# Mutating a minibinder against a DUF6924 protein

The surface this binder covers is a patchwork of loops around a short helical stretch, with an exposed phenylalanine, several small polar residues and a scattering of acidic side chains. It belongs to a DUF6924 domain-containing protein from Rhodobacterales. All structures and binding outcomes here are computed predictions, and none comes from an experiment.

Target sequence: MDDETIKLIRTDYSDDTSWEALTEVATRENAIGFAGEFDLVEDPELDGMEPADLAERFPDDVILLIADDHAFSDQTWPILCYDTESDREFRVPAKDAWGVESNLGTGNMDFEEMLGMTDEDGVFMVPA

Starting binder, 90 residues: RRRRERLSLDEKIRILLNIFFGPDFASPRLFYRVREGLESGDAGDEFIEEVLEEVEGMTEEELREEVRKNPRLFHKFIRAAVRRYRRRNR

The two are predicted to dock like this:
């Protein structure tokens, strides 16, 4: 996985302004100056596509971040973090997307450990 | 006249992980993997060796300042070390 920039894939195309706002927040610097880096993927053919079908389209990626209709329906922009190997998922607010890259990218946590830290709504928030 | 305190490799790793994950959230597993990846005898990871050379001889204050200037570099350094560990433990 030499080039493991995590993809952030748009699957709802109803409002370009919402996508632009979500991605601005997702790539914003955190308190220590670290900004998440994501491969931003837009293709109208992906509109409404389910995570498992995205995994077939992107077979070299183990983790996908997905900005779907649910992500755009909430002010926190809960991005879907999907594990293609276990077919499991959790949500992460856009402001905490850097934490997915940081924890999974270094192996500080694996996917199951992050999933275990989600709240009752299935949302992972970077610890304060 | 005071000698500068030199950081061991272990101390540098702990400082880096503390910066990115805080004192309570960096796993001992991550520390071990980073250390093993950095101490492997394999030549050929030029990026790792360049960063090790850069931080050689730094005090804690100097290292924290360098990380503040370029946190992405040091995040990539941690990831590269873990990747080197994984290649050797396949």
């Amino acid at each position: 996985m030499d080039d493991e920039t995590i993809k952030l894939i748009r699957t709802d195309y109803s409002d370009d302004t919402s996508w632009e706002a979500l991605t601005e927040v997702a790539t914003r610097e955190n308190a220590i100056g670290f900004a998440g880096e994501f491969d931003l993927v837009e293709d109208p053919e992906l509109d409404g596509m389910e995570p498992a079908d995205l995994a077939e389209r992107f077979p070299d990626d183990v983790i996908l971040l997905i900005a779907d209709d649910h992500a755009f329906s909430d002010q926190t922009w809960p991005i879907l973090c999907y594990d293609t190997e276990s077919d499991r998922e959790f949500r992460v607010p856009a402001k905490d997307a850097w934490g997915v890259e940081s924890n999974l990218g270094t192996g500080n946590m694996d996917f199951e450990e992050m999933l275990g830290m989600t709240d009752e709504d299935g949302v992972f928030m970077v610890p304060a | 006249r005071r000698r500068r305190e030199r950081l061991s490799l272990d101390e540098k790793i702990r400082i880096l992980l503390n910066i990115f994950f805080g004192p309570d959230f960096a796993s001992p597993r991550l520390f071990y993997r980073v250390r093993e990846g950095l101490e492997s005898g394999d030549a050929g990871d030029e990026f790792i060796e360049e960063v090790l050379e850069e931080v050689e001889g730094m005090t804690e204050e100097e290292l924290r300042e360098e990380v503040r200037k370029n946190p992405r570099l040091f995040h990539k350094f941690i990831r590269a070390a873990v990747r080197r560990y994984r290649r050797r433990n396949r």

The binder meets the target through helices 1, 2 and 5 and the loop after helix 1. Each mutant is built on the current lead and compared with it, beginning with the starting binder.

## F21→W

How does the F21→W mutant bind compared with the current lead?

Result: It is predicted to bind more weakly. F21, in binder helix 1, nestles against the target's S102, N103, T106 and N108. With tryptophan, no reliable bound arrangement emerges, perhaps because the larger ring does not fit.

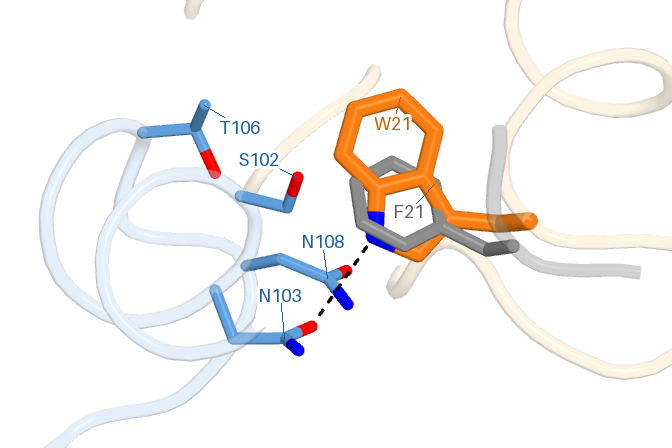
Binder mutation F21→W beside target S102, N103, T106 and N108, with the old side chain gray, the new one orange and target residues blue. Here and below, any dashes link polar atoms that lie close in one sampled model; the text counts only contacts that most of the models share.

## R86→K

What is the expected binding outcome of R86→K?

Result: Probably unchanged binding. R86, in binder helix 5, only grazes the target's G107, and lysine only grazes its E4. Swapping positive side chains at the fringe seems to matter little, and the lead keeps arginine.

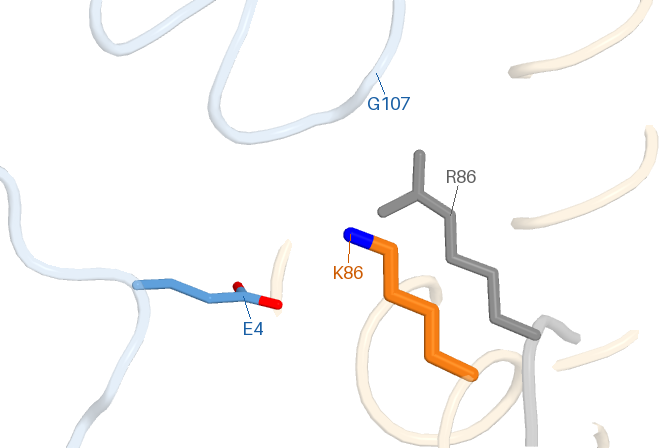
Binder mutation R86→K with target E4 and G107.

## R72→H

Is R72→H predicted to be better, worse or a tie?

Result: Worse. From binder helix 5, R72 lies against the target's F34 and E37, hydrogen-bonds to the A35 backbone, and forms salt bridges with E37 and E101. The histidine mutant has no dependable placement. A shorter, mostly neutral side chain probably cannot serve this acidic patch.

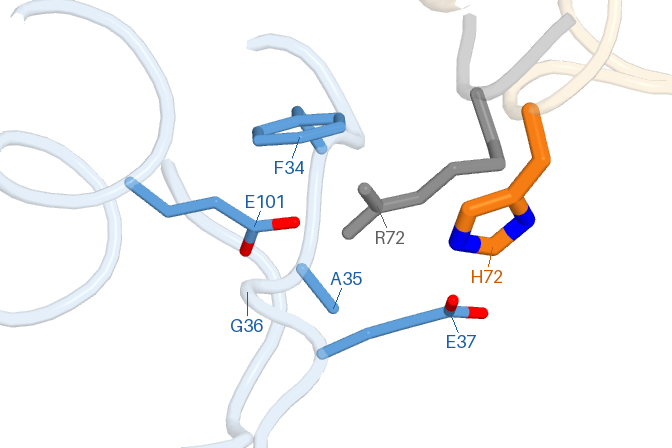
Binder mutation R72→H with target F34, A35, G36, E37 and E101.

## R33→H

Does the R33→H mutant hold the target more tightly?

Result: Seemingly not; its predicted grip stays similar. R33, in binder helix 2, just brushes the target's G107, and histidine makes no lasting contact. There was apparently little to lose, and the mutation is not kept.

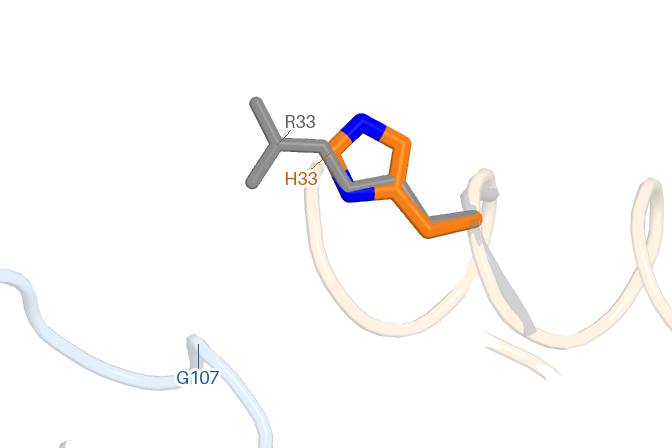
Binder mutation R33→H with target G107.

## F20→L

How does F20→L compare with the current lead?

Result: It is predicted to bind more weakly. F20, in binder helix 1, rests on the target's hydrophobic I32 and F34. With leucine, the complex cannot be modelled with confidence. Leucine is also greasy, but may lack the reach and flat face this patch needs.

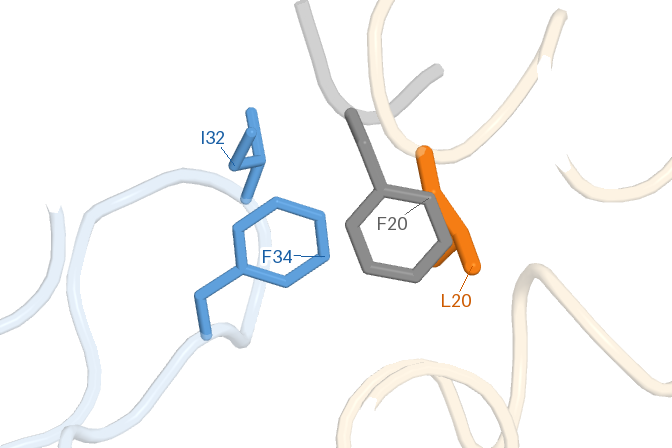
Binder mutation F20→L with target I32 and F34.

## F25→V

What should we expect from F25→V?

Result: Probably diminished binding. F25, in the binder's loop, touches the target's P127 and hydrogen-bonds through its backbone to N108. The valine mutant yields no trustworthy complex. Valine branches right beside the backbone, which may restrict the loop's shape.

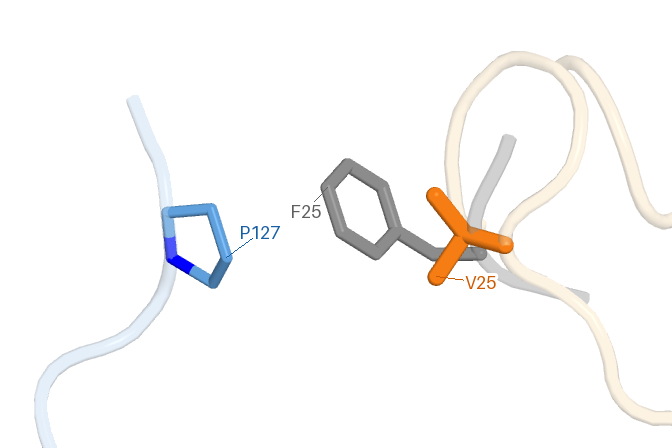
Binder mutation F25→V with target P127.

## L30→A

Better, worse or a tie: what is the prediction for L30→A?

Result: Worse. L30 reaches from binder helix 2 to the target's T106 and N108. The alanine mutant finds no convincing position on the target, plausibly because a lone methyl group leaves a gap.

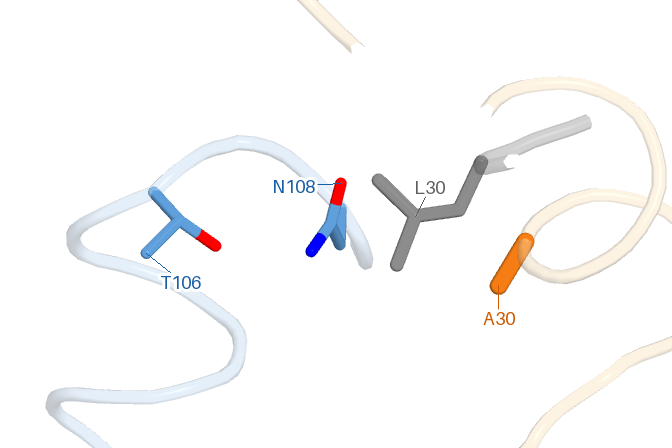
Binder mutation L30→A with target T106 and N108.

## R72→I

Does R72→I tighten the binder's hold?

Result: Seemingly not; its predicted grip loosens. As with histidine, no reliable complex emerges. Isoleucine could offer the target's F34 a greasy surface, but cannot replace arginine's bonds to A35, E37 and E101. Both substitutions suggest that this position needs length and positive charge.

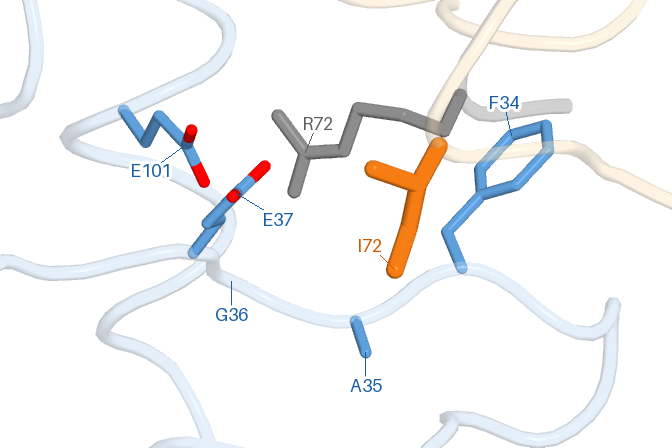
Binder mutation R72→I with target F34, A35, G36, E37 and E101.

## H75→M

How does the H75→M mutant bind relative to the current lead?

Result: It is predicted to bind far more tightly, and becomes the current lead. H75, in binder helix 5, contacts the target's F34, S102 and T106, with a hydrogen bond to S102. Methionine keeps only the contacts with F34 and S102, giving up that bond, while binder R79 gains one to the target's G105 backbone. A flexible, nonpolar side chain may fit beside F34 better than a rigid, polar ring.

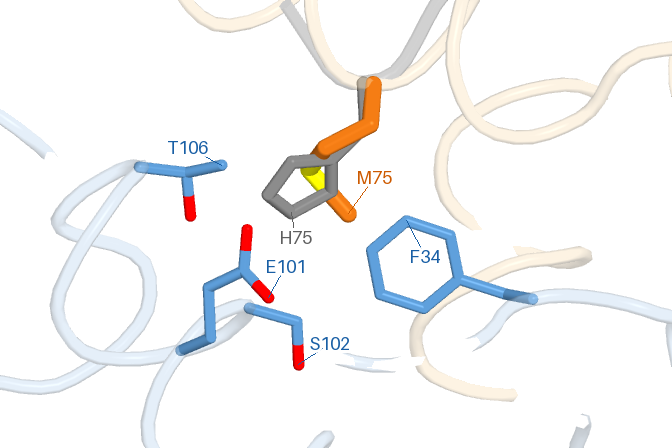
Binder mutation H75→M with target F34, E101, S102 and T106.

## P71→W

What is the expected effect of P71→W?

Result: Probably greatly diminished binding. P71, in binder helix 5, sits against the target's G33 and F34, whereas tryptophan meets F34 and A35. Binder F20 loses its contact with I32, R72 its contact with F34, and R29 its hydrogen bond to the G107 backbone. The bulky ring appears to push its neighbours out of place.

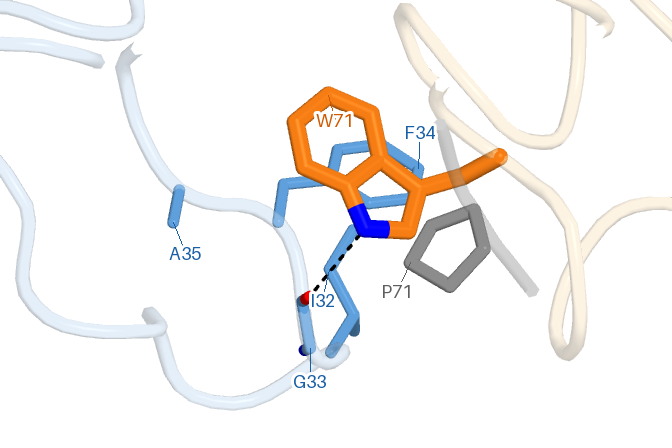
Binder mutation P71→W with target I32, G33, F34 and A35.

## F25→I

Does F25→I come out better, worse or tied?

Result: Far worse, by prediction. In the current lead, binder F25 touches the target's M117 as well as P127. Isoleucine keeps the backbone hydrogen bond to N108 but loses both contacts, and binder R79 loses its bond to G105. Like valine, isoleucine branches beside the backbone, a shape this loop may tolerate poorly.

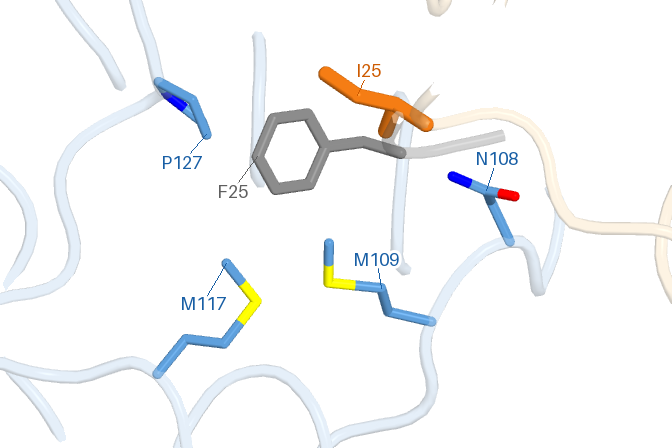
Binder mutation F25→I with target N108, M109, M117 and P127.

## R29→H

Does the R29→H mutant grip the target more firmly?

Result: Seemingly not; its predicted hold weakens. R29, in binder helix 2, hydrogen-bonds to the backbone of the target's G107 and N108 and forms a salt bridge with E113. Histidine makes no persistent contact, and binder R79's bond to G105 also disappears. Arginine's reach and charge probably let it tie these sites together.

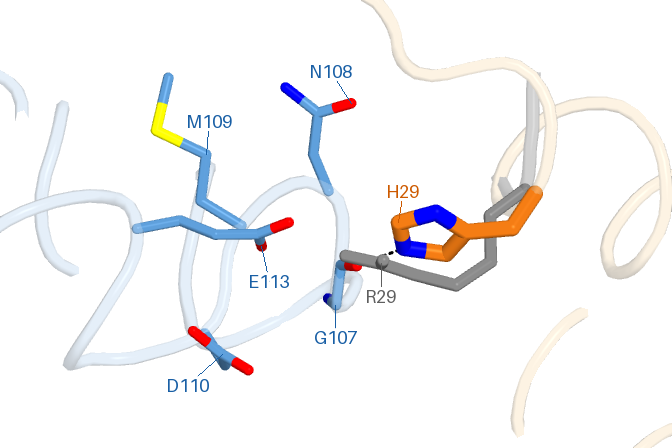
Binder mutation R29→H with target G107, N108, M109, D110 and E113.

## F25→N

How does F25→N bind compared with the current lead?

Result: It is predicted to bind more tightly, and becomes the current lead, carrying H75→M with it. Asparagine preserves the backbone bond to the target's N108 and the contact with P127, though not M117. Binder R83 gains a contact with the target's D3. So a large hydrophobic group is not required here. Asparagine readily adopts turn shapes that valine and isoleucine resist, which could explain all three outcomes.

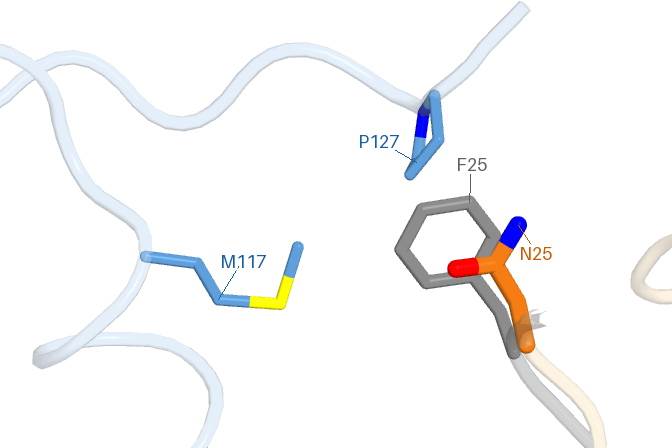
Binder mutation F25→N with target M117 and P127.

## A26→V

What binding outcome is expected for A26→V?

Result: Probably diminished binding. Alanine and valine at this binder loop position both just skim the target's N108. The losses are elsewhere: binder I19 leaves the target's I32, R79 loses a hydrogen bond to the D2 backbone, and R83 loses its close contact with D3. Branching may again disturb the loop and shift the binder.

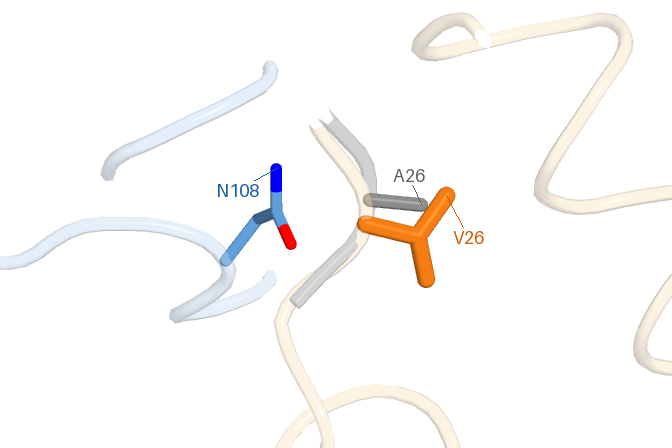
Binder mutation A26→V with target N108.

## F20→Y

Is the prediction for F20→Y better, worse or a tie?

Result: Worse. Tyrosine lies against the target's I32 and F34 just as phenylalanine does, while binder R79 trades its bond to the D2 backbone for a salt bridge with D3. These contacts do not clearly explain the drop. The added hydroxyl may be unwelcome on a patch that, judging also from leucine, prefers a plain aromatic ring.

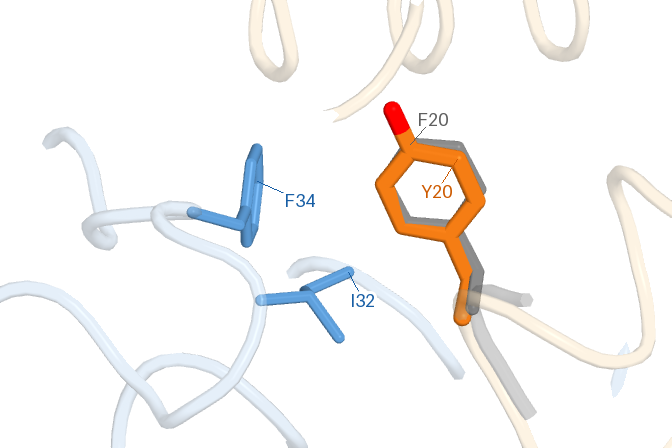
Binder mutation F20→Y with target I32 and F34.

## N18→D

Does N18→D give a tighter hold on the target?

Result: Seemingly not; the predicted grip loosens. Neither side chain at this position in binder helix 1 stays in contact with the target. Yet binder N25 loses its contact with P127, and R29 its bond to the G107 backbone. The effect looks indirect, perhaps from adding negative charge near an acidic target.

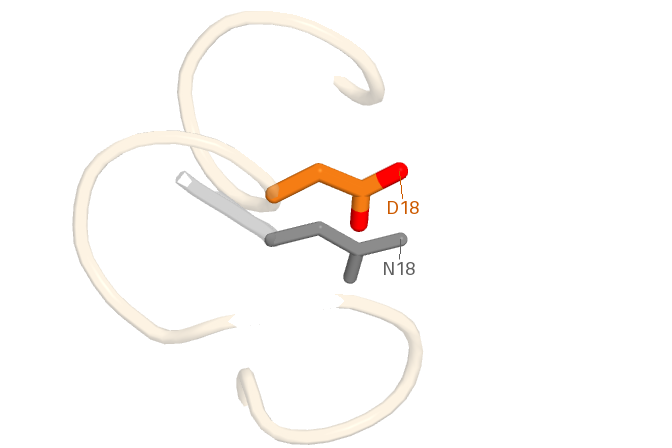
Binder mutation N18→D, with no target residue close enough to be drawn.

## What this target wants from a binder

The best design carries H75→M and F25→N. It is predicted to bind far better than the starting binder, with a confidently modelled interface.

Final sequence: RRRRERLSLDEKIRILLNIFFGPDNASPRLFYRVREGLESGDAGDEFIEEVLEEVEGMTEEELREEVRKNPRLFMKFIRAAVRRYRRRNR

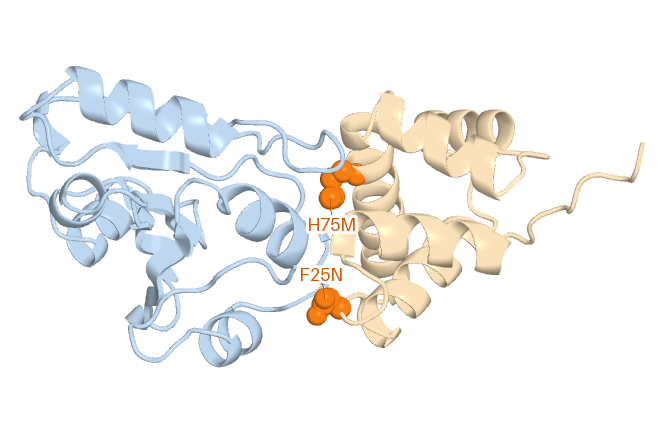
The whole final complex, with the target pale blue, the binder pale orange and the side chains changed by H75→M and F25→N as orange spheres.

The predictions favor close nonpolar packing around the target's I32 and F34, using phenylalanine at binder position 20, a compact proline at 71 and methionine at 75. Along the target's stretch from S102 to N108, they favor keeping binder F21 and L30. In the binder's loop, where N25 and S27 hydrogen-bond to the target's N108, they favor asparagine at 25 and alanine at 26.

Around this core, they favor long, positive side chains: binder R29 for the target's E113 and nearby backbone, and R72 for its E101 and A35 backbone. Binder R79 and R83 also pair with acidic residues, though neither was mutated. Peripheral positions 33 and 86 tolerate the swaps tried.

The predictions argue against tryptophan at binder positions 21 and 71, leucine or tyrosine at 20, and alanine at 30. They also discourage branching beside the backbone at 25 and 26, a negative charge at 18, and shorter, neutral replacements for R29 and R72.